# Mutational analysis of a minibinder against Meloidogyne galectin

The target was a galectin from Meloidogyne.

Target sequence: MKNCFKPFVDFRKLGFGRGFAPTKRIIIFGTPLAKPESFSINIGALGKLLVNADVLFHFSPRFDEKQVILNSWITGRGWEREERSGDFPFKVGEPFVLEFIATEDSIDVNVNNKFFVNFARYDLKYVSQMVIEGGIQVSSVILCKWKGM

Starting binder sequence: MEEDFSDALIRLLEELAKRGDPLYSPILKALQKLKANNAKEFEYVEKLRDGGRVEVFILRFVEEE

Structure prediction before any mutation:
């Protein structure tokens, strides 16, 4: 099986630091698989996401519905209210650049350098990992931050 | 696959850098160095004119064929 990659990014081991706040940016270069159904990107706290660690930012393009789902999953409560985008910028087999840009208390999302959506629900200062699953081939993840000294 | 992932991403980033976002230039430089070293992980640091710096961490996910 050329299964979905399950890229795992531990922010601490990379020297990127804990949290996702200005001036941090995450860039994902990937390609949806031939029959992707969906893929997801979960950014959350230390631990096992969707089990005992919160997913504060869930981003899931659904190719069968042609919608992108945004949500959070909170330990002890589960999934919260879905936010859905009617615009669907992903195409099967076509490489894309997905960009998460931290603002003070939200995430701006760009696809191919075009603003797609803002997600403003939780403070992300305690997130420490990102997990990518589903019908996507991830080619690279780029973590970028500006640091004043 | 016919095209190295770095080449495709570099071309896209070159187009994006022309639009003036200052963070794409350090990212492009980092990607080019990662490609030149055939690396799977690369850290790049660029000092800014104002005394700050941009830190770029690149992870490459390559399927074995």
């Amino acid at each position: 099986m050329k299964n979905c990659f399950k890229p795992f990014v531990d922010f601490r081991k990379l020297g990127f630091g804990r949290g996702f706040a200005p001036t941090k940016r995450i860039i994902i270069f990937g390609t949806p698989l031939a029959k992707p159904e969906s893929f997801s990107i979960n950014i959350g706290a230390l631990g096992k996401l969707l089990v005992n660690a919160d997913v504060l930012f869930h981003f899931s393009p659904r190719f069968d519905e042609k919608q992108v789902i945004l949500n959070s999953w909170i330990t002890g409560r589960g999934w919260e209210r879905e936010e859905r985008s009617g615009d669907f910028p992903f195409k099967v087999g076509e490489p894309f650049v997905l960009e998460f840009i931290a603002t003070e208390d939200s995430i701006d999302v760009n696809v191919n350098n075009k603003f797609f959506v803002n997600f403003a629900r939780y403070d992300l200062k305690y997130v420490s990992q990102m997990v990518i699953e589903g019908g996507i081939q991830v080619s690279s993840v780029i973590l970028c931050k500006w640091k004043g000294m | 696959m016919e095209e190295d992932f770095s080449d495709a991403l570099i071309r896209l980033l070159e187009e994006l850098a022309k639009r003036g976002d200052p963070l794409y230039s350090p990212i492009l430089k980092a990607l080019q160095k990662l490609k030149a070293n055939n690396a799977k992980e690369f850290e790049y640091v660029e000092k800014l004119r104002d005394g700050g710096r941009v830190e770029v961490f690149i992870l490459r996910f390559v399927e074995e064929e």

All structures and binding effects were model predictions, and experiments might show otherwise.

## Design 1: G52S

Binder Gly52, in strand 2, only grazed target residues Trp146 to Met149. Once G52S was introduced, predicted binding became tighter, and this design became the incumbent. Serine hydrogen-bonded to target Trp146 and packed against it and Gly148, probably securing this end of the strand.

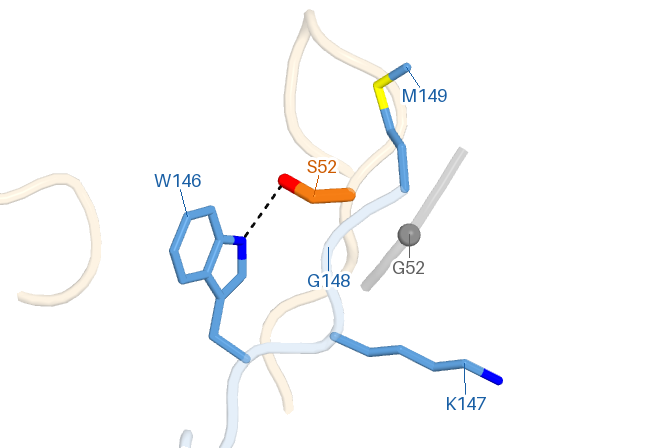
G52S beside target Trp146 and Gly148, with the old residue gray, the new one orange and target residues blue. Each close-up shows one of several predicted models, with close polar atoms joined by dashes; the text counts only contacts that most of the models share.

## Design 2: F61Y

Binder Phe61, in strand 2, lay against target Pro7 and Val138 to Val141, pairing with the Ser139 backbone. The F61Y variant looked neither better nor worse in the predictions, so the incumbent stayed. Tyrosine reproduced these contacts, suggesting that its hydroxyl added little.

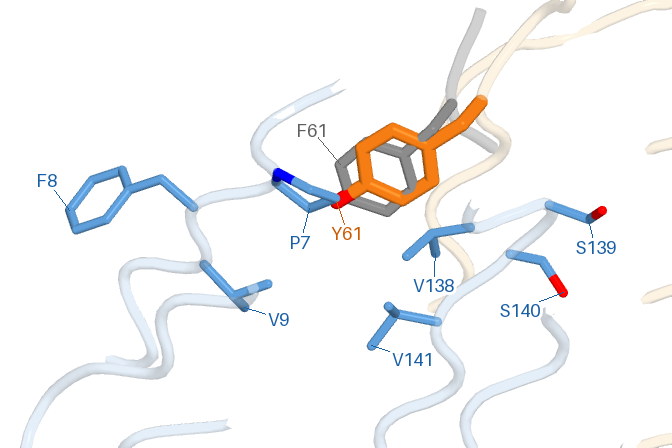
F61Y among target Pro7 and Val138 to Val141.

## Design 3: Y24L/I27Y/R53E

In binder helix 2, Tyr24 hydrogen-bonded to target Glu99, and Ile27 touched target Ile142 and Cys144. Binder Arg53 paired with the backbone of target Lys147. Had Y24L/I27Y/R53E been adopted, the target would have been held far more weakly, according to the predictions.

Leu24 met target Asn113, Tyr27 hydrogen-bonded to target Arg25 and Glu99, and Glu53 kept the backbone pairing. The salt bridge from binder Asp21 to target Arg25 disappeared, as did binder Ser52's hydrogen bond. The bulky Tyr27 may have disturbed the polar patch, although its effect was not isolated.

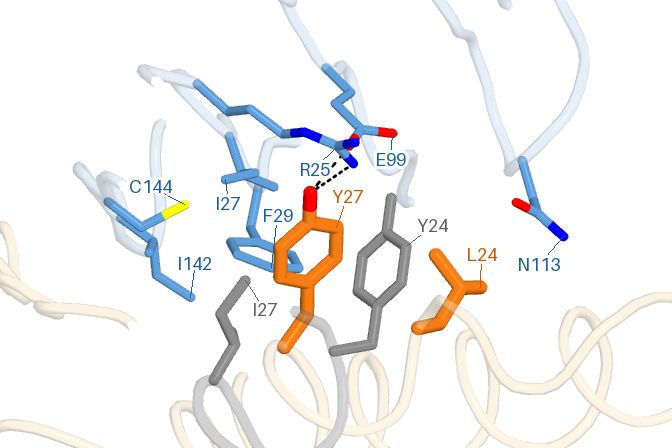
I27Y and Y24L with target Arg25, Glu99, Asn113 and Ile142.

## Design 4: L16F/R53L

Binder Leu16, in helix 1, touched target Asn113, while Arg53 in strand 2 paired with target Lys147. In this binder, L16F/R53L boosted predicted binding and was carried forward. Phe16 covered target Val97, Asn112 and Asn113, and Leu53 preserved the backbone pairing. The broader ring plausibly helped, but neither mutation was tested alone.

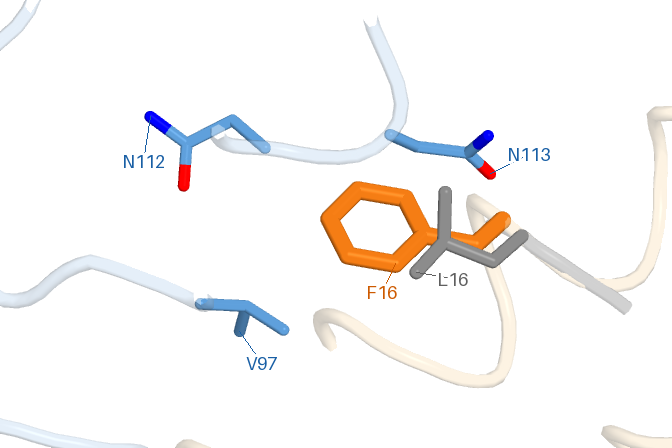
L16F beside target Val97, Asn112 and Asn113.

## Design 5: F16Y/I27M/D50Q

Binder Phe16 rested on target Val97, Asn112 and Asn113, and binder Ile27 on target Ile142. Asp50, in a binder loop, brushed target Met149. The variant's predicted engagement with the target faded sharply, and it was discarded. It could not be placed reliably on the target, so no contacts explained the loss.

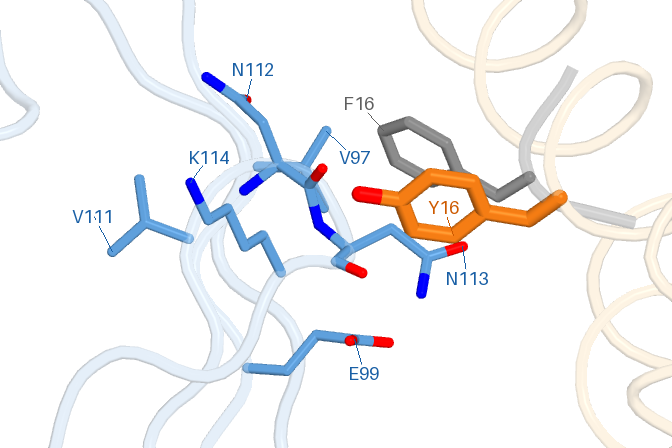
F16Y overlaid on the earlier design's pose, near target Val97, Asn112 and Asn113.

## Design 6: D21A

Asp21, in the loop between the binder's helices, formed a salt bridge with target Arg25. D21A amounted to a predicted setback and was not kept. Alanine only skimmed target Asn113, and the bridge was lost, suggesting that this polar patch suited a carboxylate better than a methyl group.

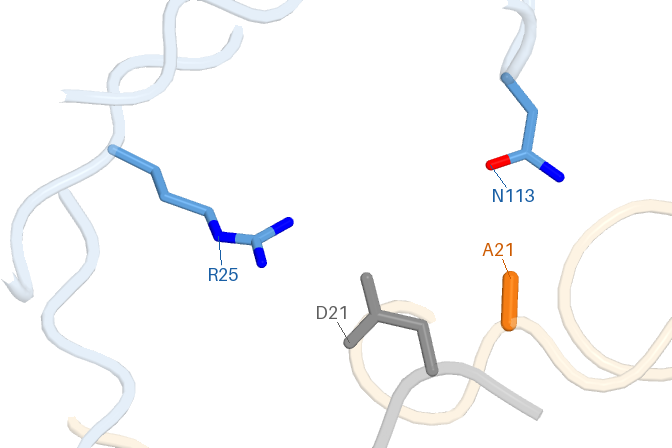
D21A near target Arg25 and Asn113.

## Design 7: V54M/E64Y

Binder Val54, in strand 2, sat against target Trp146, and Glu64 in the binder's tail scarcely reached target Asn3. With V54M/E64Y introduced, predicted binding became weaker, and the incumbent stayed. Met54 contacted target Cys144 instead, and Tyr64 found no lasting partner. Lost tryptophan packing was one possible cause.

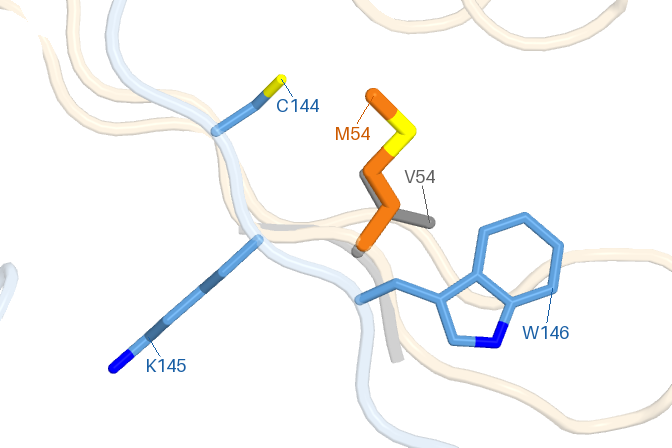
V54M beside target Cys144, Lys145 and Trp146.

## Design 8: V54I/F61V/E65L

Binder Val54 touched target Trp146, and binder Phe61 spanned target Phe5, Pro7 and Val138 to Val141. The binder's terminal Glu65 grazed target Asn3. The modelled variant looked like a worse binder than the incumbent and was dropped.

Ile54 retained its contact and Leu65 had no stable one, while Val61 kept its backbone pairing but reached only target Val138 and Ser139. Removing the ring probably left this surface underfilled, though the other mutations may have contributed.

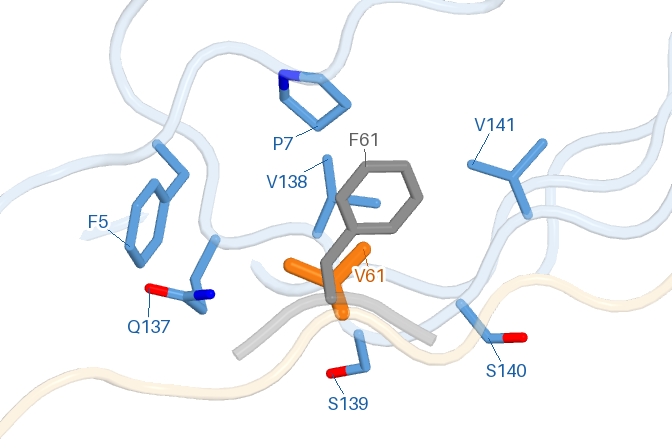
F61V with target Phe5, Pro7 and Gln137 to Val141.

## Design 9: K47R

Binder Lys47, in strand 1, made no persistent target contact. If adopted, K47R was expected to hold the target about equally tightly, so the incumbent remained. Arginine merely brushed target Met149, apparently too peripheral a contact to matter.

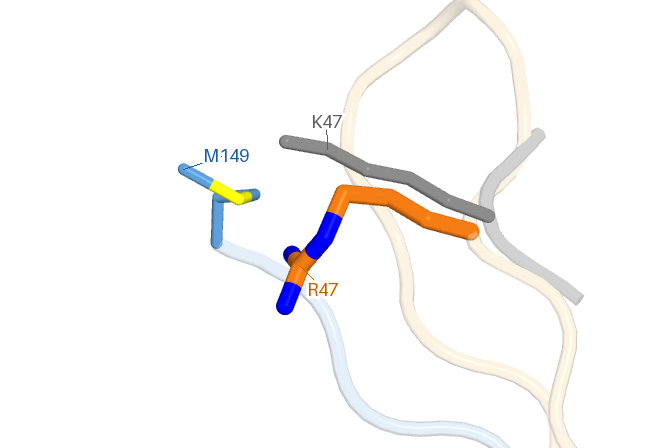
K47R near target Met149.

## Design 10: F5N/L23P/I27T

Phe5, in the binder's opening loop, touched target Phe29, Ser139 and Ser140. In helix 2, Leu23 met target Cys144 and Trp146, and binder Ile27 met target Ile142. F5N/L23P/I27T greatly reduced predicted binding and was rejected.

Asn5 retained only target Phe29, Pro23 exchanged target Trp146 for Arg25, and Thr27 still touched target Ile142. Smaller polar side chains probably suited this hydrophobic surface poorly, and proline may have altered the helix, but these effects could not be separated.

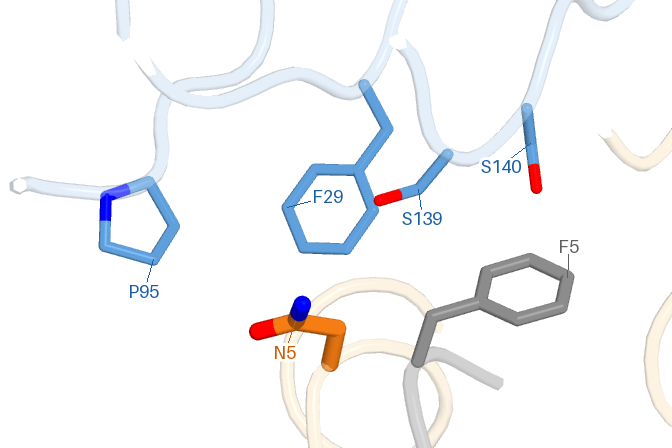
F5N with target Phe29, Pro95, Ser139 and Ser140.

## Design 11: L9M/L31F/V56L

Binder Leu9 in helix 1 touched target Phe29, and Leu31 in helix 2 touched target Ile142. Binder Val56, in strand 2, hardly reached target Ile142 to Cys144. The variant's predicted engagement with the target intensified, making it the incumbent.

Met9 reached target Phe29, Pro95 and Phe96; Phe31 covered target Phe29, Ser140 and Ile142; and Leu56 settled against target Ile142 and Cys144. Together, the longer or larger side chains probably filled the hydrophobic face more completely. Binder Asp21 now hydrogen-bonded to target Asn113 but approached the like-charged Glu99.

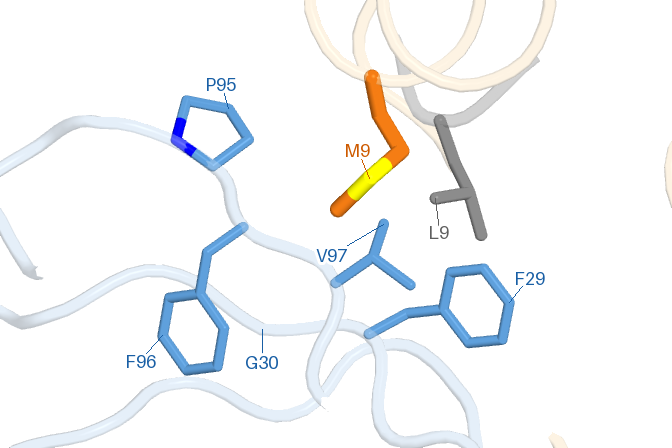
L9M near target Phe29, Pro95 and Phe96, with the old binder overlaid on the new pose.

## Design 12: I27A

Binder Ile27, in helix 2, leaned on target Ile142. I27A represented a setback in predicted binding and was not retained. Alanine barely reached that residue, and binder Leu23 and Phe31 lost contact with target Trp146 and Phe29, respectively. Isoleucine's branched bulk appeared to support the neighboring packing.

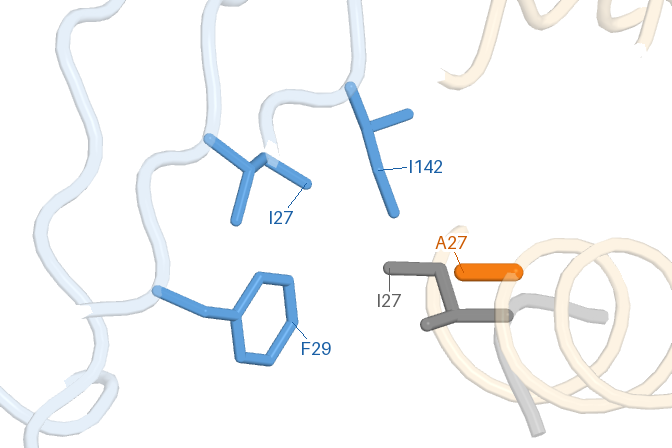
Binder mutation I27A with target Ile27, Phe29 and Ile142.

## Design 13: D21N/L23V/F61Y

Binder Asp21 hydrogen-bonded to target Asn113 near Glu99; binder Leu23 touched target Arg25, Cys144 and Trp146; and binder Phe61 covered target Pro7 and Val138 to Val141. Once D21N/L23V/F61Y was introduced, predicted binding became far weaker, and the incumbent stayed.

Asn21 kept the hydrogen bond, Val23 met target Ile27 and Trp146, and Tyr61 added a hydrogen bond to the target's Phe8 backbone. Binder Arg19 lost its bond to target Asn112. Because F61Y had earlier been neutral, removing the charge near target Arg25 was a candidate cause, but the contacts did not clearly explain so large a loss.

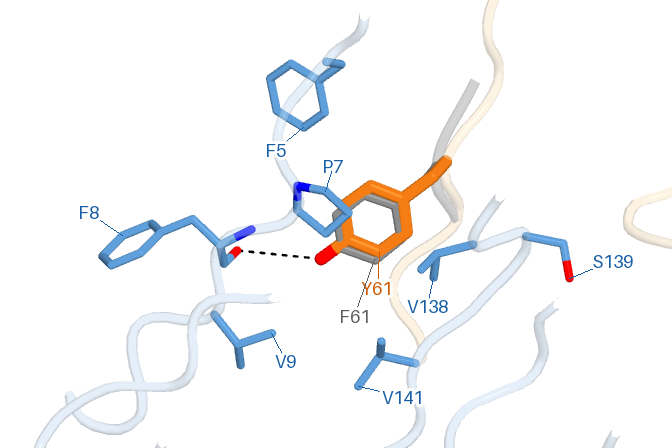
F61Y among target Phe5, Pro7, Phe8 and Val138.

## Design 14: L23V/E64Q

Binder Leu23 contacted target Arg25, Cys144 and Trp146, whereas the tail's Glu64 had no stable partner. The modelled variant looked like neither a better nor a worse binder and was set aside. Val23 preserved those contacts, Gln64 touched target Phe5, and binder Asp21 regained its salt bridge. Tolerance of valine here pointed to D21N, or the combination, as the liability in design 13.

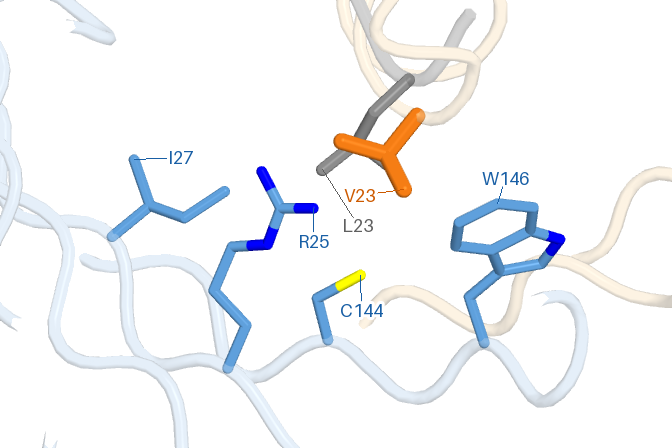
L23V beside target Arg25, Ile27, Cys144 and Trp146.

## Design 15: L13S/Y24F/E63V

Binder Leu13, in helix 1, touched target Phe29. Binder Tyr24 lay against target Val97 and hydrogen-bonded to Glu99, while the tail's Glu63 met target Phe5 and Gln137. Adopting L13S/Y24F/E63V was predicted to leave the target held about as tightly, so the incumbent stood.

Phe24 kept the packing without the hydrogen bond, suggesting that the hydroxyl was dispensable. Ser13 and Val63 made only glancing contacts, perhaps offset by new packing from binder Met9 and Leu12.

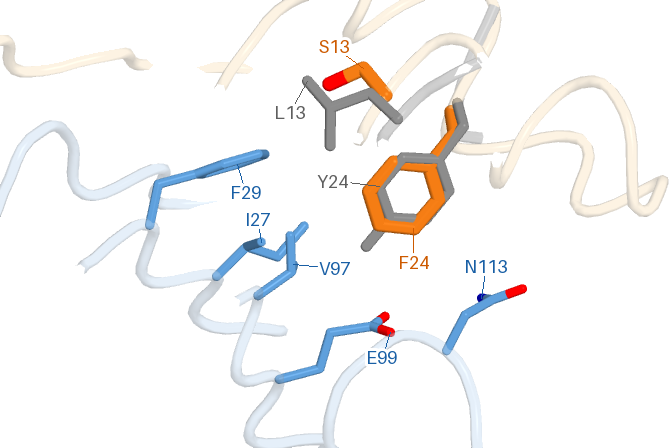
Y24F and L13S with target Phe29, Val97 and Glu99.

## Design 16: V62P

Binder Val62, just beyond strand 2, lightly touched target Phe5. V62P did not appreciably alter predicted binding and was not adopted. Proline made no sustained contact, consistent with a position outside the main interface.

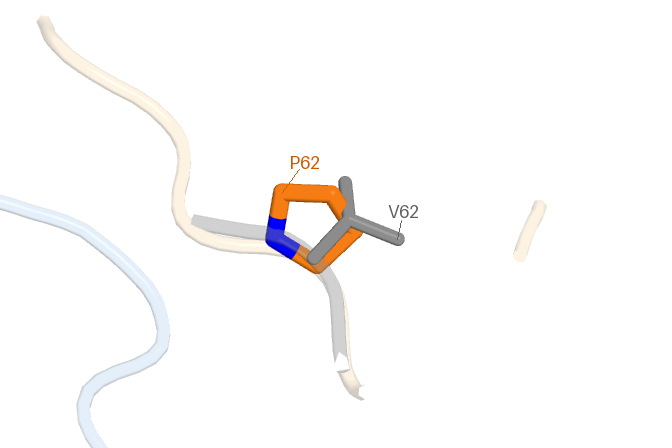
V62P, with no target residue close enough to be drawn.

## Final design and target preferences

Design 11 was the best overall. It carried L9M/L16F/L31F/G52S/R53L/V56L and was predicted to bind far better than the starting binder.

Final binder sequence: MEEDFSDAMIRLLEEFAKRGDPLYSPILKAFQKLKANNAKEFEYVEKLRDGSLVELFILRFVEEE

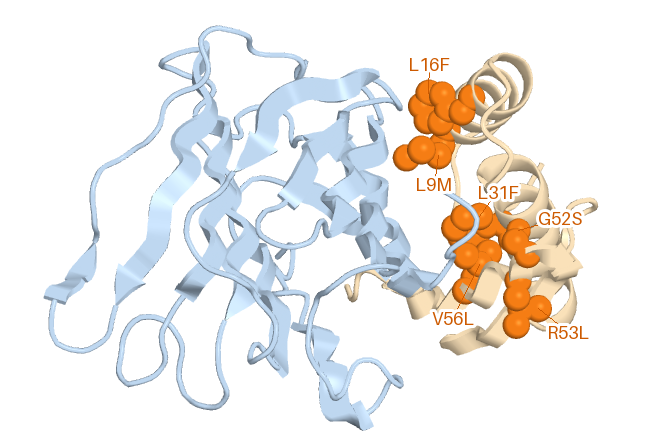
The final complex, with the target pale blue, the binder pale orange and side chains that differ from the start as orange spheres.

The predictions favored a binder that paired with the target's Ser139 to Lys145 strand through the backbones of binder residues 55, 57, 59 and 61, and covered target Phe29, Val97 and Ile142 with substantial hydrophobic side chains. On the binder, this meant isoleucine at 27, the jointly introduced Met9, Phe31 and Leu56, and probably aromatic rings at 16, 24 and 61. The favored polar residues were Asp21, near target Arg25 and Asn113, and Ser52, bonded to target Trp146.

The predictions disfavored alanine at binder positions 21 and 27, as well as combinations that replaced Ile27 or Val54, neutralized Asp21, or removed the ring at 5, 24 or 61. The substitutions tried at peripheral positions 47 and 62 made little difference.